The starting design is a nanobody modelled against a cupin 2 conserved barrel domain-containing protein from Actinomycetes.

Target sequence: MTADSEADGALPRKLGNTAELTAAPIETADVAWKLELGDRHLDSNLIRLAPHGSIAAHTGGEVDVLVHVLAGSGTVGAESGDISVGAGDLLWLPRFSKRSFTAGEQGLSYLTVHTHREASLTIEPFDGDRGR

Starting nanobody: QVQLQESGGGLVQPGGSLRLSCAASGFTFSEWYMYWVRQAPEKGLEWVSTIDAVSTDTDYKDSVKGRFTVSRDNAKNTLYLQMNSLKPEDAAQYYCATFIREGHKVIGYRGQGTQVTVSS

Modelled complex:
């Protein structure tokens, strides 16, 4: 086996540099980086929105999400009202909360962290219980 | 009434491929995360894959990563799972599922499932 197989999450290592990961221009939006190590308890994504780019309103999944804004500015549409964000801000997105994102004139780049489902998720069988 | 209906299962040899579909109705499909889970005989449900409402966050159980691809078509209210390089340990009843928040409650739904059998 090569050194790559030993580095698949078993040893501390540098994962990258966010300035380098976001250097190339984008047209609308992308996932510039994603934590892809095996056997992990966390997931993380680096999300970029071009100036005035957006993510449509939707409801989050079963995990809480911590967000760190790396660069730019924007607005997060939330159930609590609109939240203005900029570089350095920390944002809490609870599980099952509705949210949207709209980038400002400089775009918006942010890092998300949440629990990795394989380490924490067991879905119990259920029969389509709609009335409770 | 929330309904989820899986299809596309079958018998395949090791190394083969299958594409599962899940037709959804009775809720605003484009608002909610969707999940693939599976259950082998005498085992509990096991998470396989997740996709967010807008297809920007996808995730996979480590043992299927690189072999399985989740996707969705919100215009058709359909969730997909492309399964390549199938192994005997992938044999299971596969379900699509969602969690829908109604007020203070989160209610889970799944379909009847579709059987994937991998001959050894």
């Amino acid at each position: 086996m090569t050194a790559d197989s030993e580095a698949d999450g078993a040893l501390p290592r540098k994962l990258g540099n966010t300035a380098e990961l976001t250097a190339a221009p984008i047209e609308t939006a992308d996932v510039a980086w994603k934590l892809e190590l095996g056997d992990r308890h966390l997931d993380s994504n680096l999300i970029r929105l071009a100036p005035h780019g957006s993510i449509a309103a939707h409801t989050g999944g079963e995990v809480d999400v911590l967000v760190h804004v790396l660069a730019g500015s924007g607005t997060v549409g939330a159930e609590s009202g609109d939240i203005s964000v900029g570089a350095g801000d920390l944002l809490w997105l609870p599980r099952f909360s509705k949210r949207s994102f709209t980038a400002g004139e400089q775009g918006l780049s942010y890092l998300t962290v949440h629990t990795h489902r394989e380490a924490s998720l067991t879905i119990e069988p259920f029969d389509g219980d709609r009335g409770r | 009434q929330v309904q989820l209906q899986e299809s596309g299962g079958g018998l395949v040899q090791p190394g083969g491929s299958l594409r599962l579909s899940c037709a959804a109705s009775g809720f605003t499909f484009s608002e909610w995360y969707m999940y693939w889970v599976r259950q082998a005989p005498e085992k509990g449900l096991e998470w396989v894959s997740t996709i967010d409402a807008v297809s920007t966050d996808t995730d996979y159980k480590d043992s299927v990563k690189g072999r399985f691809t989740v996707s969705r078509d919100n215009a058709k209210n359909t969730l997909y799972l492309q399964m390549n390089s199938l192994k005997p340990e992938d044999a299971a009843q596969y379900y699509c599922a969602t969690f829908i928040r109604e007020g203070h409650k989160v209610i889970g739904y799944r379909g009847q499932g579709t059987q994937v059998t991998v001959s050894s």

Numbering runs sequentially along each chain, not by an antibody scheme, and residues belong to the binder unless marked as the target's. CDR1 lies along target residues T59 to E62, CDR2 reaches target K34, H58 and R117, and CDR3 gathers around target F96. The framework adds nonpolar contacts and salt bridges. All structures and binding effects here are computed predictions, not experimental findings. Each variant is built on, and compared with, the best design so far, called the incumbent.

## Variant 1

How does the design fare with T50W and V54M together in CDR2?

Prediction: It ranks far worse, and the starting design stays. T50 originally rests against target R117, while V54 only grazes target I55 and A56. With both side chains enlarged, the nanobody cannot be placed reliably. Crowding is plausible, but neither replacement can be singled out.

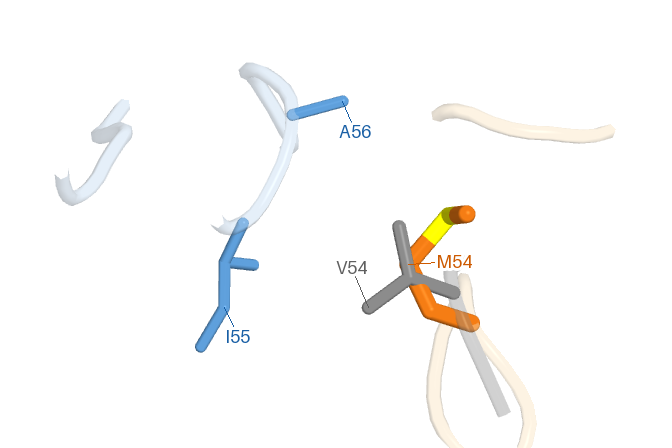
V54M beside target I55 and A56, with the old side chain gray, the new one orange and target residues blue. Here and below, any dashes link polar atoms that lie close in one sampled model; only those that persist from model to model count as bonds in the text.

## Variant 2

What follows from pairing F99W with G108L in CDR3?

Prediction: The pair is expected to enhance affinity and becomes the incumbent. F99 touches target F96 and I123, whereas the broader W99 meets target E62, F96 and F126. G108 brushes target F126 and D129, and L108 finds no lasting partner. This comparison alone cannot divide the credit.

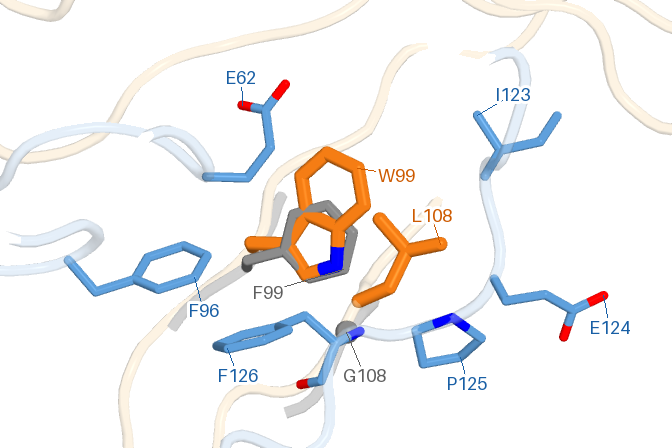
F99W and G108L with target E62, F96, I123 and F126.

## Variant 3

What if W99F restores the phenylalanine while L108 stays?

Prediction: The ranking is essentially unchanged, and the incumbent keeps W99. Both rings contact target E62 and F96, with phenylalanine reaching target L121 instead of F126. L108 now meets target I123, and W47 meets target H116. Since this variant differs from the start only by G108L, the leucine probably accounts for the earlier gain, although its inconsistent contacts leave the mechanism unclear.

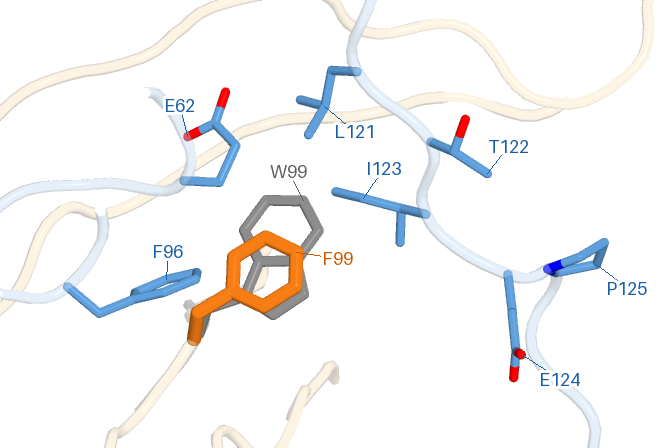
W99F among target E62, F96, L121 and I123.

## Variant 4

How do A53Y in CDR2 and V106L in CDR3 affect the design?

Prediction: Together they badly underperform in silico, and both are dropped. In the incumbent, A53 sits against target H58 and V106 against target F96. The variant yields no trustworthy binding arrangement, suggesting that one or both sites lack room for a larger side chain.

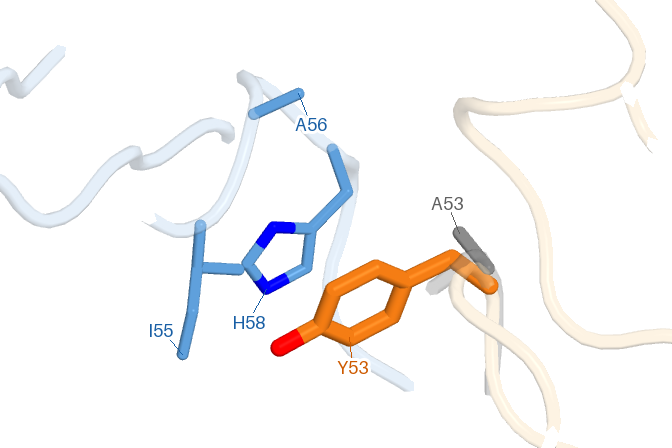
A53Y next to target I55, A56 and H58.

## Variant 5

Where does the CDR2 replacement T50V rank?

Prediction: It ranks worse, so T50 remains. Valine swaps threonine's hydroxyl for a methyl group and still touches target R117. However, the nanobody shifts, and target E118 loses its salt bridge and packing with binder K61, along with its hydrogen bond to the binder's D62 backbone. A small polar residue may position this region best, which also fits the result for the pair containing T50W.

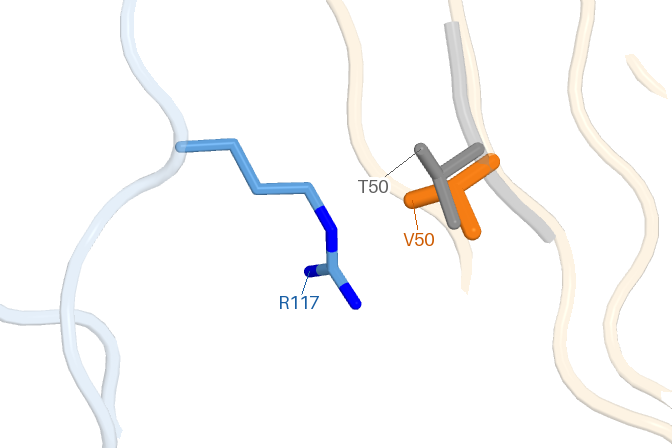
T50V facing target R117.

## Variant 6

What does T56L in CDR2 do?

Prediction: It is predicted to boost binding greatly and becomes the incumbent. T56 hardly reaches target V31, whereas leucine nestles against the target's strand residues A29, D30, V31 and I47. The longer hydrocarbon side chain probably buries a largely nonpolar patch that threonine leaves uncovered.

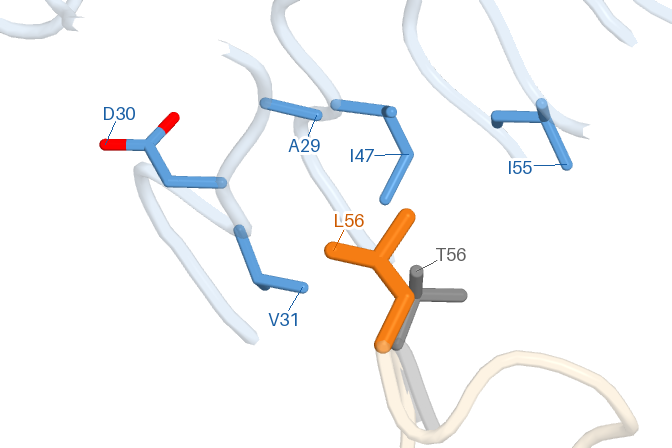
T56L with target A29, D30, V31, I47 and I55.

## Variant 7

What is the effect of V106F in CDR3?

Prediction: This replacement is expected to reduce affinity sharply, and V106 stays. Either side chain contacts target F96. Elsewhere, W99 loses touch with target L121, while D62 gains a salt bridge to target R40. The ring finds no new partner and may disturb the fit of CDR3, though the contacts do not fully explain so large a drop.

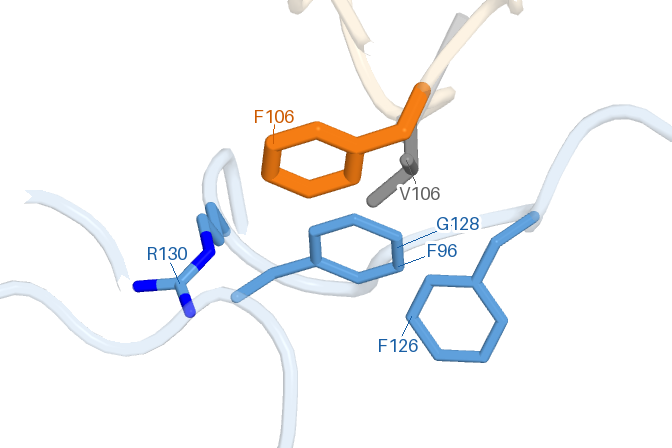
V106F near target F96, F126, G128 and R130.

## Variant 8

How do the adjacent CDR2 replacements T58I and D59Y perform?

Prediction: The pair underperforms in silico and is set aside. The T58 backbone hydrogen-bonds to target K34, which I58 merely skims. Y59 removes a negative charge near target D43, lies against target D43, H114 and R117, and hydrogen-bonds to that histidine. Meanwhile, D62 loses packing against target E118, and W99 against target L121. The losses may outweigh the new tyrosine contacts, but the two replacements cannot be judged separately.

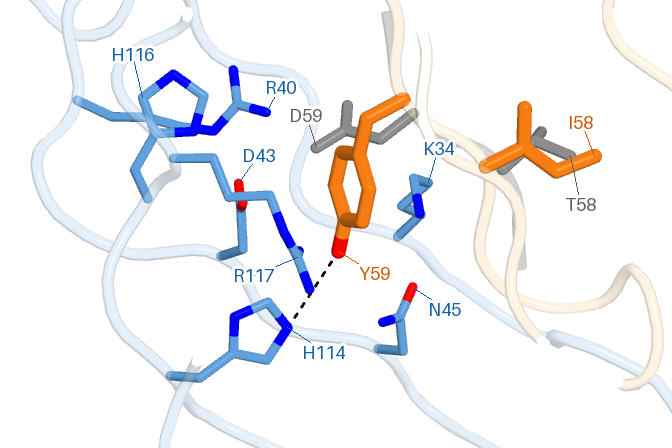
T58I and D59Y with target K34, D43, H114 and R117.

## Variant 9

What happens with Y33W in CDR1?

Prediction: The variant ranks far worse, leaving Y33 in place. Both rings lie over target G60 and G61, where the absence of side chains lets a flat ring approach the backbone. With tryptophan, L56 loses contact with target D30, and D62 loses packing against target E118. The larger ring may therefore compromise the fit elsewhere.

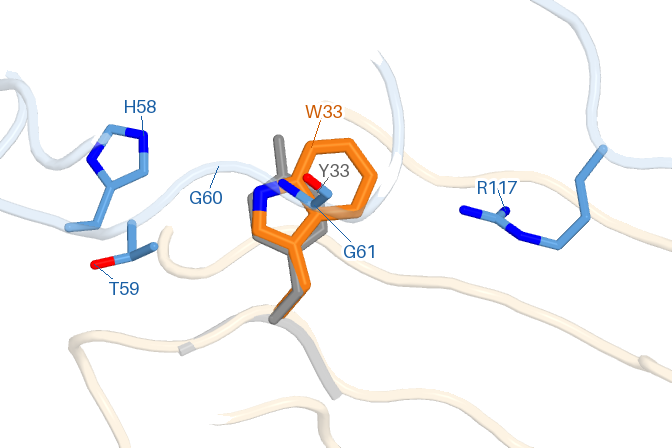
Y33W alongside target T59, G60 and G61.

## Variant 10

How does the design respond to Y35S in CDR1?

Prediction: Y35S is predicted to diminish binding severely and is not kept. Y35 both leans on and hydrogen-bonds to E62 in a target loop, while serine holds no consistent contact. W47 also parts from target L121, although E31 gains a salt bridge to target K98. Serine retains a hydroxyl but apparently lacks the reach to deliver it to the target's glutamate.

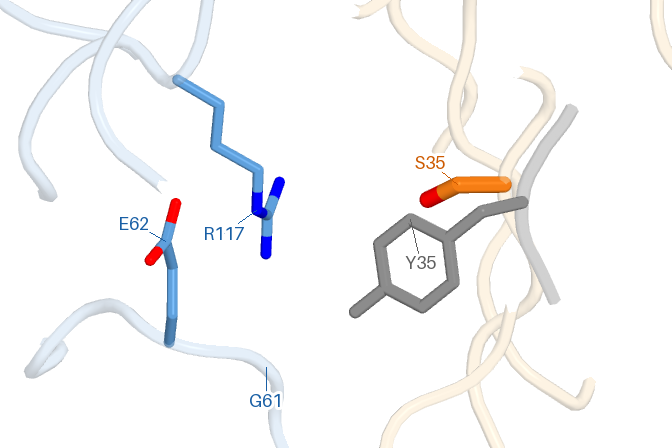
Y35S with target G61, E62 and R117.

## Variant 11

Where does V106A in CDR3 leave the design?

Prediction: It ranks worse, and valine is retained. Alanine still touches target F96, but W99 loses target L121, as it does with V106F. Considering also the pair containing V106L, the site seems to favor valine's compact, branched shape over smaller or larger groups.

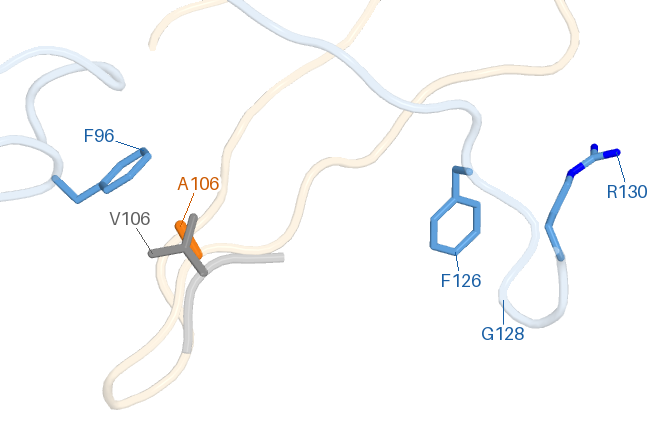
V106A near target F96, F126, G128 and R130.

## Variant 12

What comes of K105I in CDR3?

Prediction: Expected affinity is about the same, so the incumbent keeps K105. Neither lysine nor isoleucine engages the target persistently, which probably explains why exchanging a charge for a hydrocarbon matters little. A salt bridge appears between D62 and target R40 without improving the ranking.

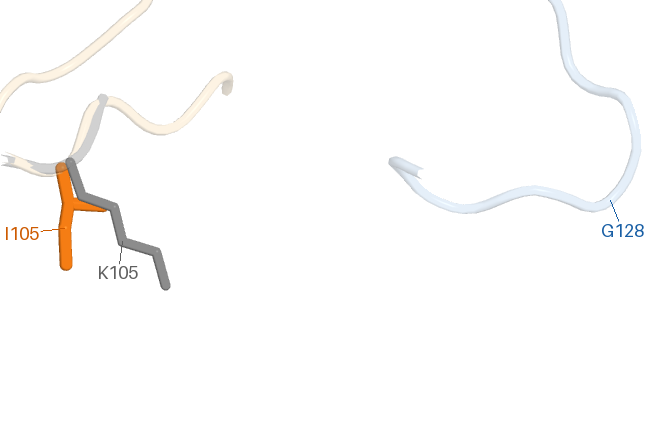
K105I shown with target G128.

## Variant 13

How does D57N in CDR2 compare with the incumbent?

Prediction: It outperforms the incumbent in silico and takes its place. D57 forms a salt bridge with target K34 and a hydrogen bond with target N45; neutral N57 simply hydrogen-bonds to target K34. D62 gains a salt bridge to target R40 and loses packing against target E118. One possible explanation is that an amide is cheaper to bury than a carboxylate, especially with acidic D59 close in the chain, but the contacts do not settle this.

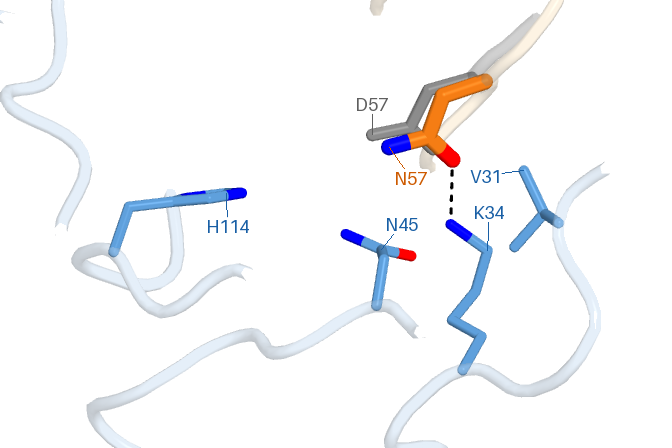
D57N among target V31, K34, N45 and H114.

## Variant 14

What is expected from L56F in CDR2?

Prediction: It is expected to reduce affinity, so L56 stays. Phenylalanine keeps leucine's contacts with target A29, D30, V31 and I47 and adds target I55. Yet V54 loses its own contact with target I55, and D59 loses the salt bridges it makes in the incumbent to target K34 and R117. Leucine seems to fill this patch better than threonine without unsettling its neighbors as the rigid ring does.

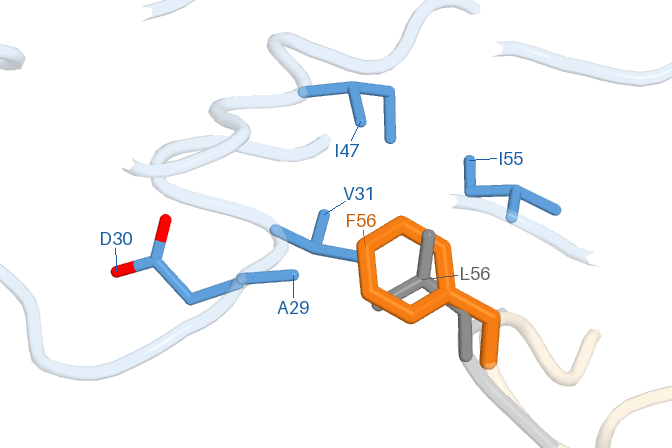
L56F with target A29, D30, V31, I47 and I55.

## Variant 15

What results from combining Y33S in CDR1 with D59Y in CDR2?

Prediction: The combination ranks far worse and is discarded. It removes both the ring covering target G60 and G61 and the carboxylate paired with target K34 and R117. Either loss could matter, but no dependable model of the complex emerges to show the new contacts.

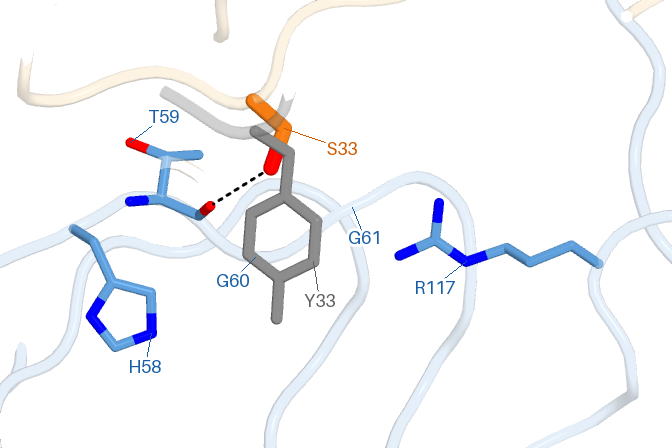
Y33S alongside target T59, G60 and G61.

## Variant 16

How do Y33F and D59S fare at those same positions?

Prediction: They are predicted to diminish binding greatly, and the incumbent stands. F33 still covers target G60 and G61 and also touches target T59, while S59 gives up the salt bridges without finding another partner. In the framework, V37 loses target I123, L45 trades target I123 for L121, and W47 loses target L121. The missing charge is a plausible cause, but the missing tyrosine hydroxyl could also contribute.

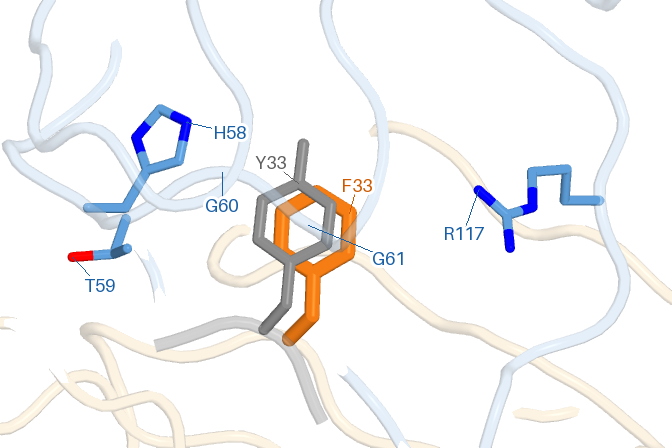
Y33F alongside target T59, G60 and G61.

## Variant 17

What effect does R101N have in CDR3?

Prediction: It underperforms in silico, so R101 remains. Asparagine preserves the hydrogen bond to the backbone of target F96 and rests against that residue, but the salt bridge to target E79 disappears. Arginine's length and positive charge probably let it serve both partners.

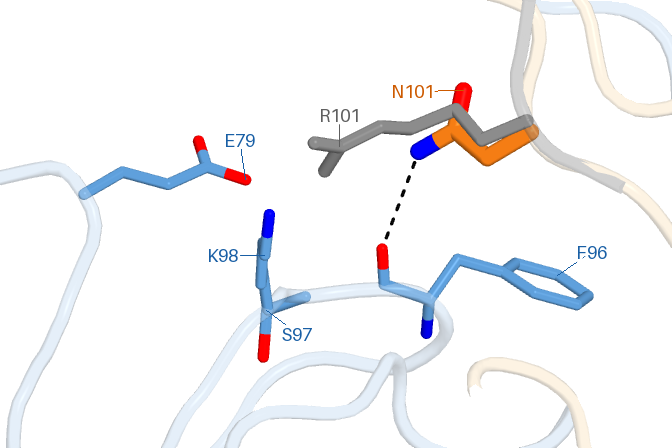
R101N with target E79, F96, S97 and K98.

## Variant 18

How does E31D in CDR1 rank?

Prediction: It ranks roughly level with the incumbent, which keeps E31. The shorter aspartate retains the backbone-to-backbone hydrogen bond with target T59 but loses the additional hydrogen bond there and the contact with target H58. V37 also parts from target I123, and K65 from target E36. This tolerance suggests that the backbone interaction matters more than side-chain length here.

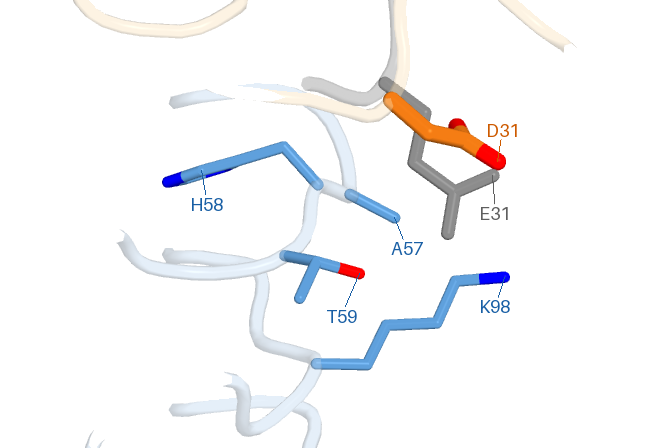
E31D beside target A57, H58, T59 and K98.

## What the predictions favor

The best design overall is variant 13, which carries T56L, D57N, F99W and G108L. It ranks far better than the start, and its interface is modelled with confidence.

Final nanobody: QVQLQESGGGLVQPGGSLRLSCAASGFTFSEWYMYWVRQAPEKGLEWVSTIDAVSLNTDYKDSVKGRFTVSRDNAKNTLYLQMNSLKPEDAAQYYCATWIREGHKVILYRGQGTQVTVSS

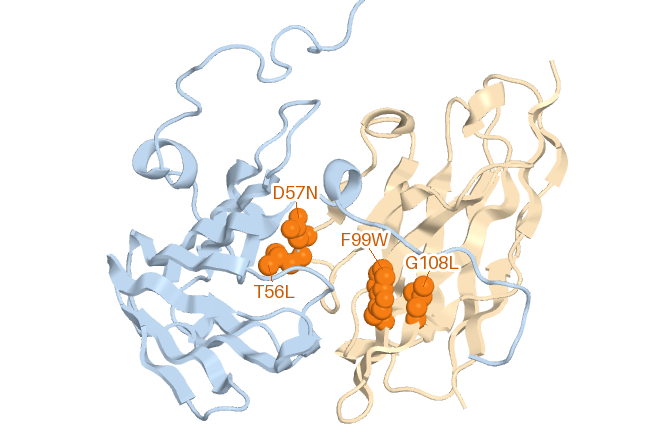
The whole final complex, with the target pale blue, the binder pale orange and side chains that differ from the start as orange spheres.

In CDR2, the predictions most clearly favor leucine at 56, covering the target patch formed by A29, D30, V31 and I47. They prefer neutral asparagine to aspartate at 57, beside target K34, and small, polar threonine at 50, against target R117. D59 pairs with target K34 and R117; every variant replacing it ranks worse, though each also carries another replacement.

In CDR1, they favor tyrosine at 33, lying over target G60 and G61, and at 35, reaching target E62. In CDR3, target F96 is best met by valine at 106, either phenylalanine or tryptophan at 99, and arginine at 101, which also pairs with target E79. Leucine at 108 appears helpful and touches target F126 in the final model. Positions 31 and 105 tolerate the replacements tried.

The predictions argue against larger rings at 33, aromatic residues at 56 or 106, and shortening 35, 101 or 106. Added bulk at 50, 53 or 54 is also suspect, though tested only in pairs. Extra local contacts often fail to improve the ranking when other parts of the interface lose theirs.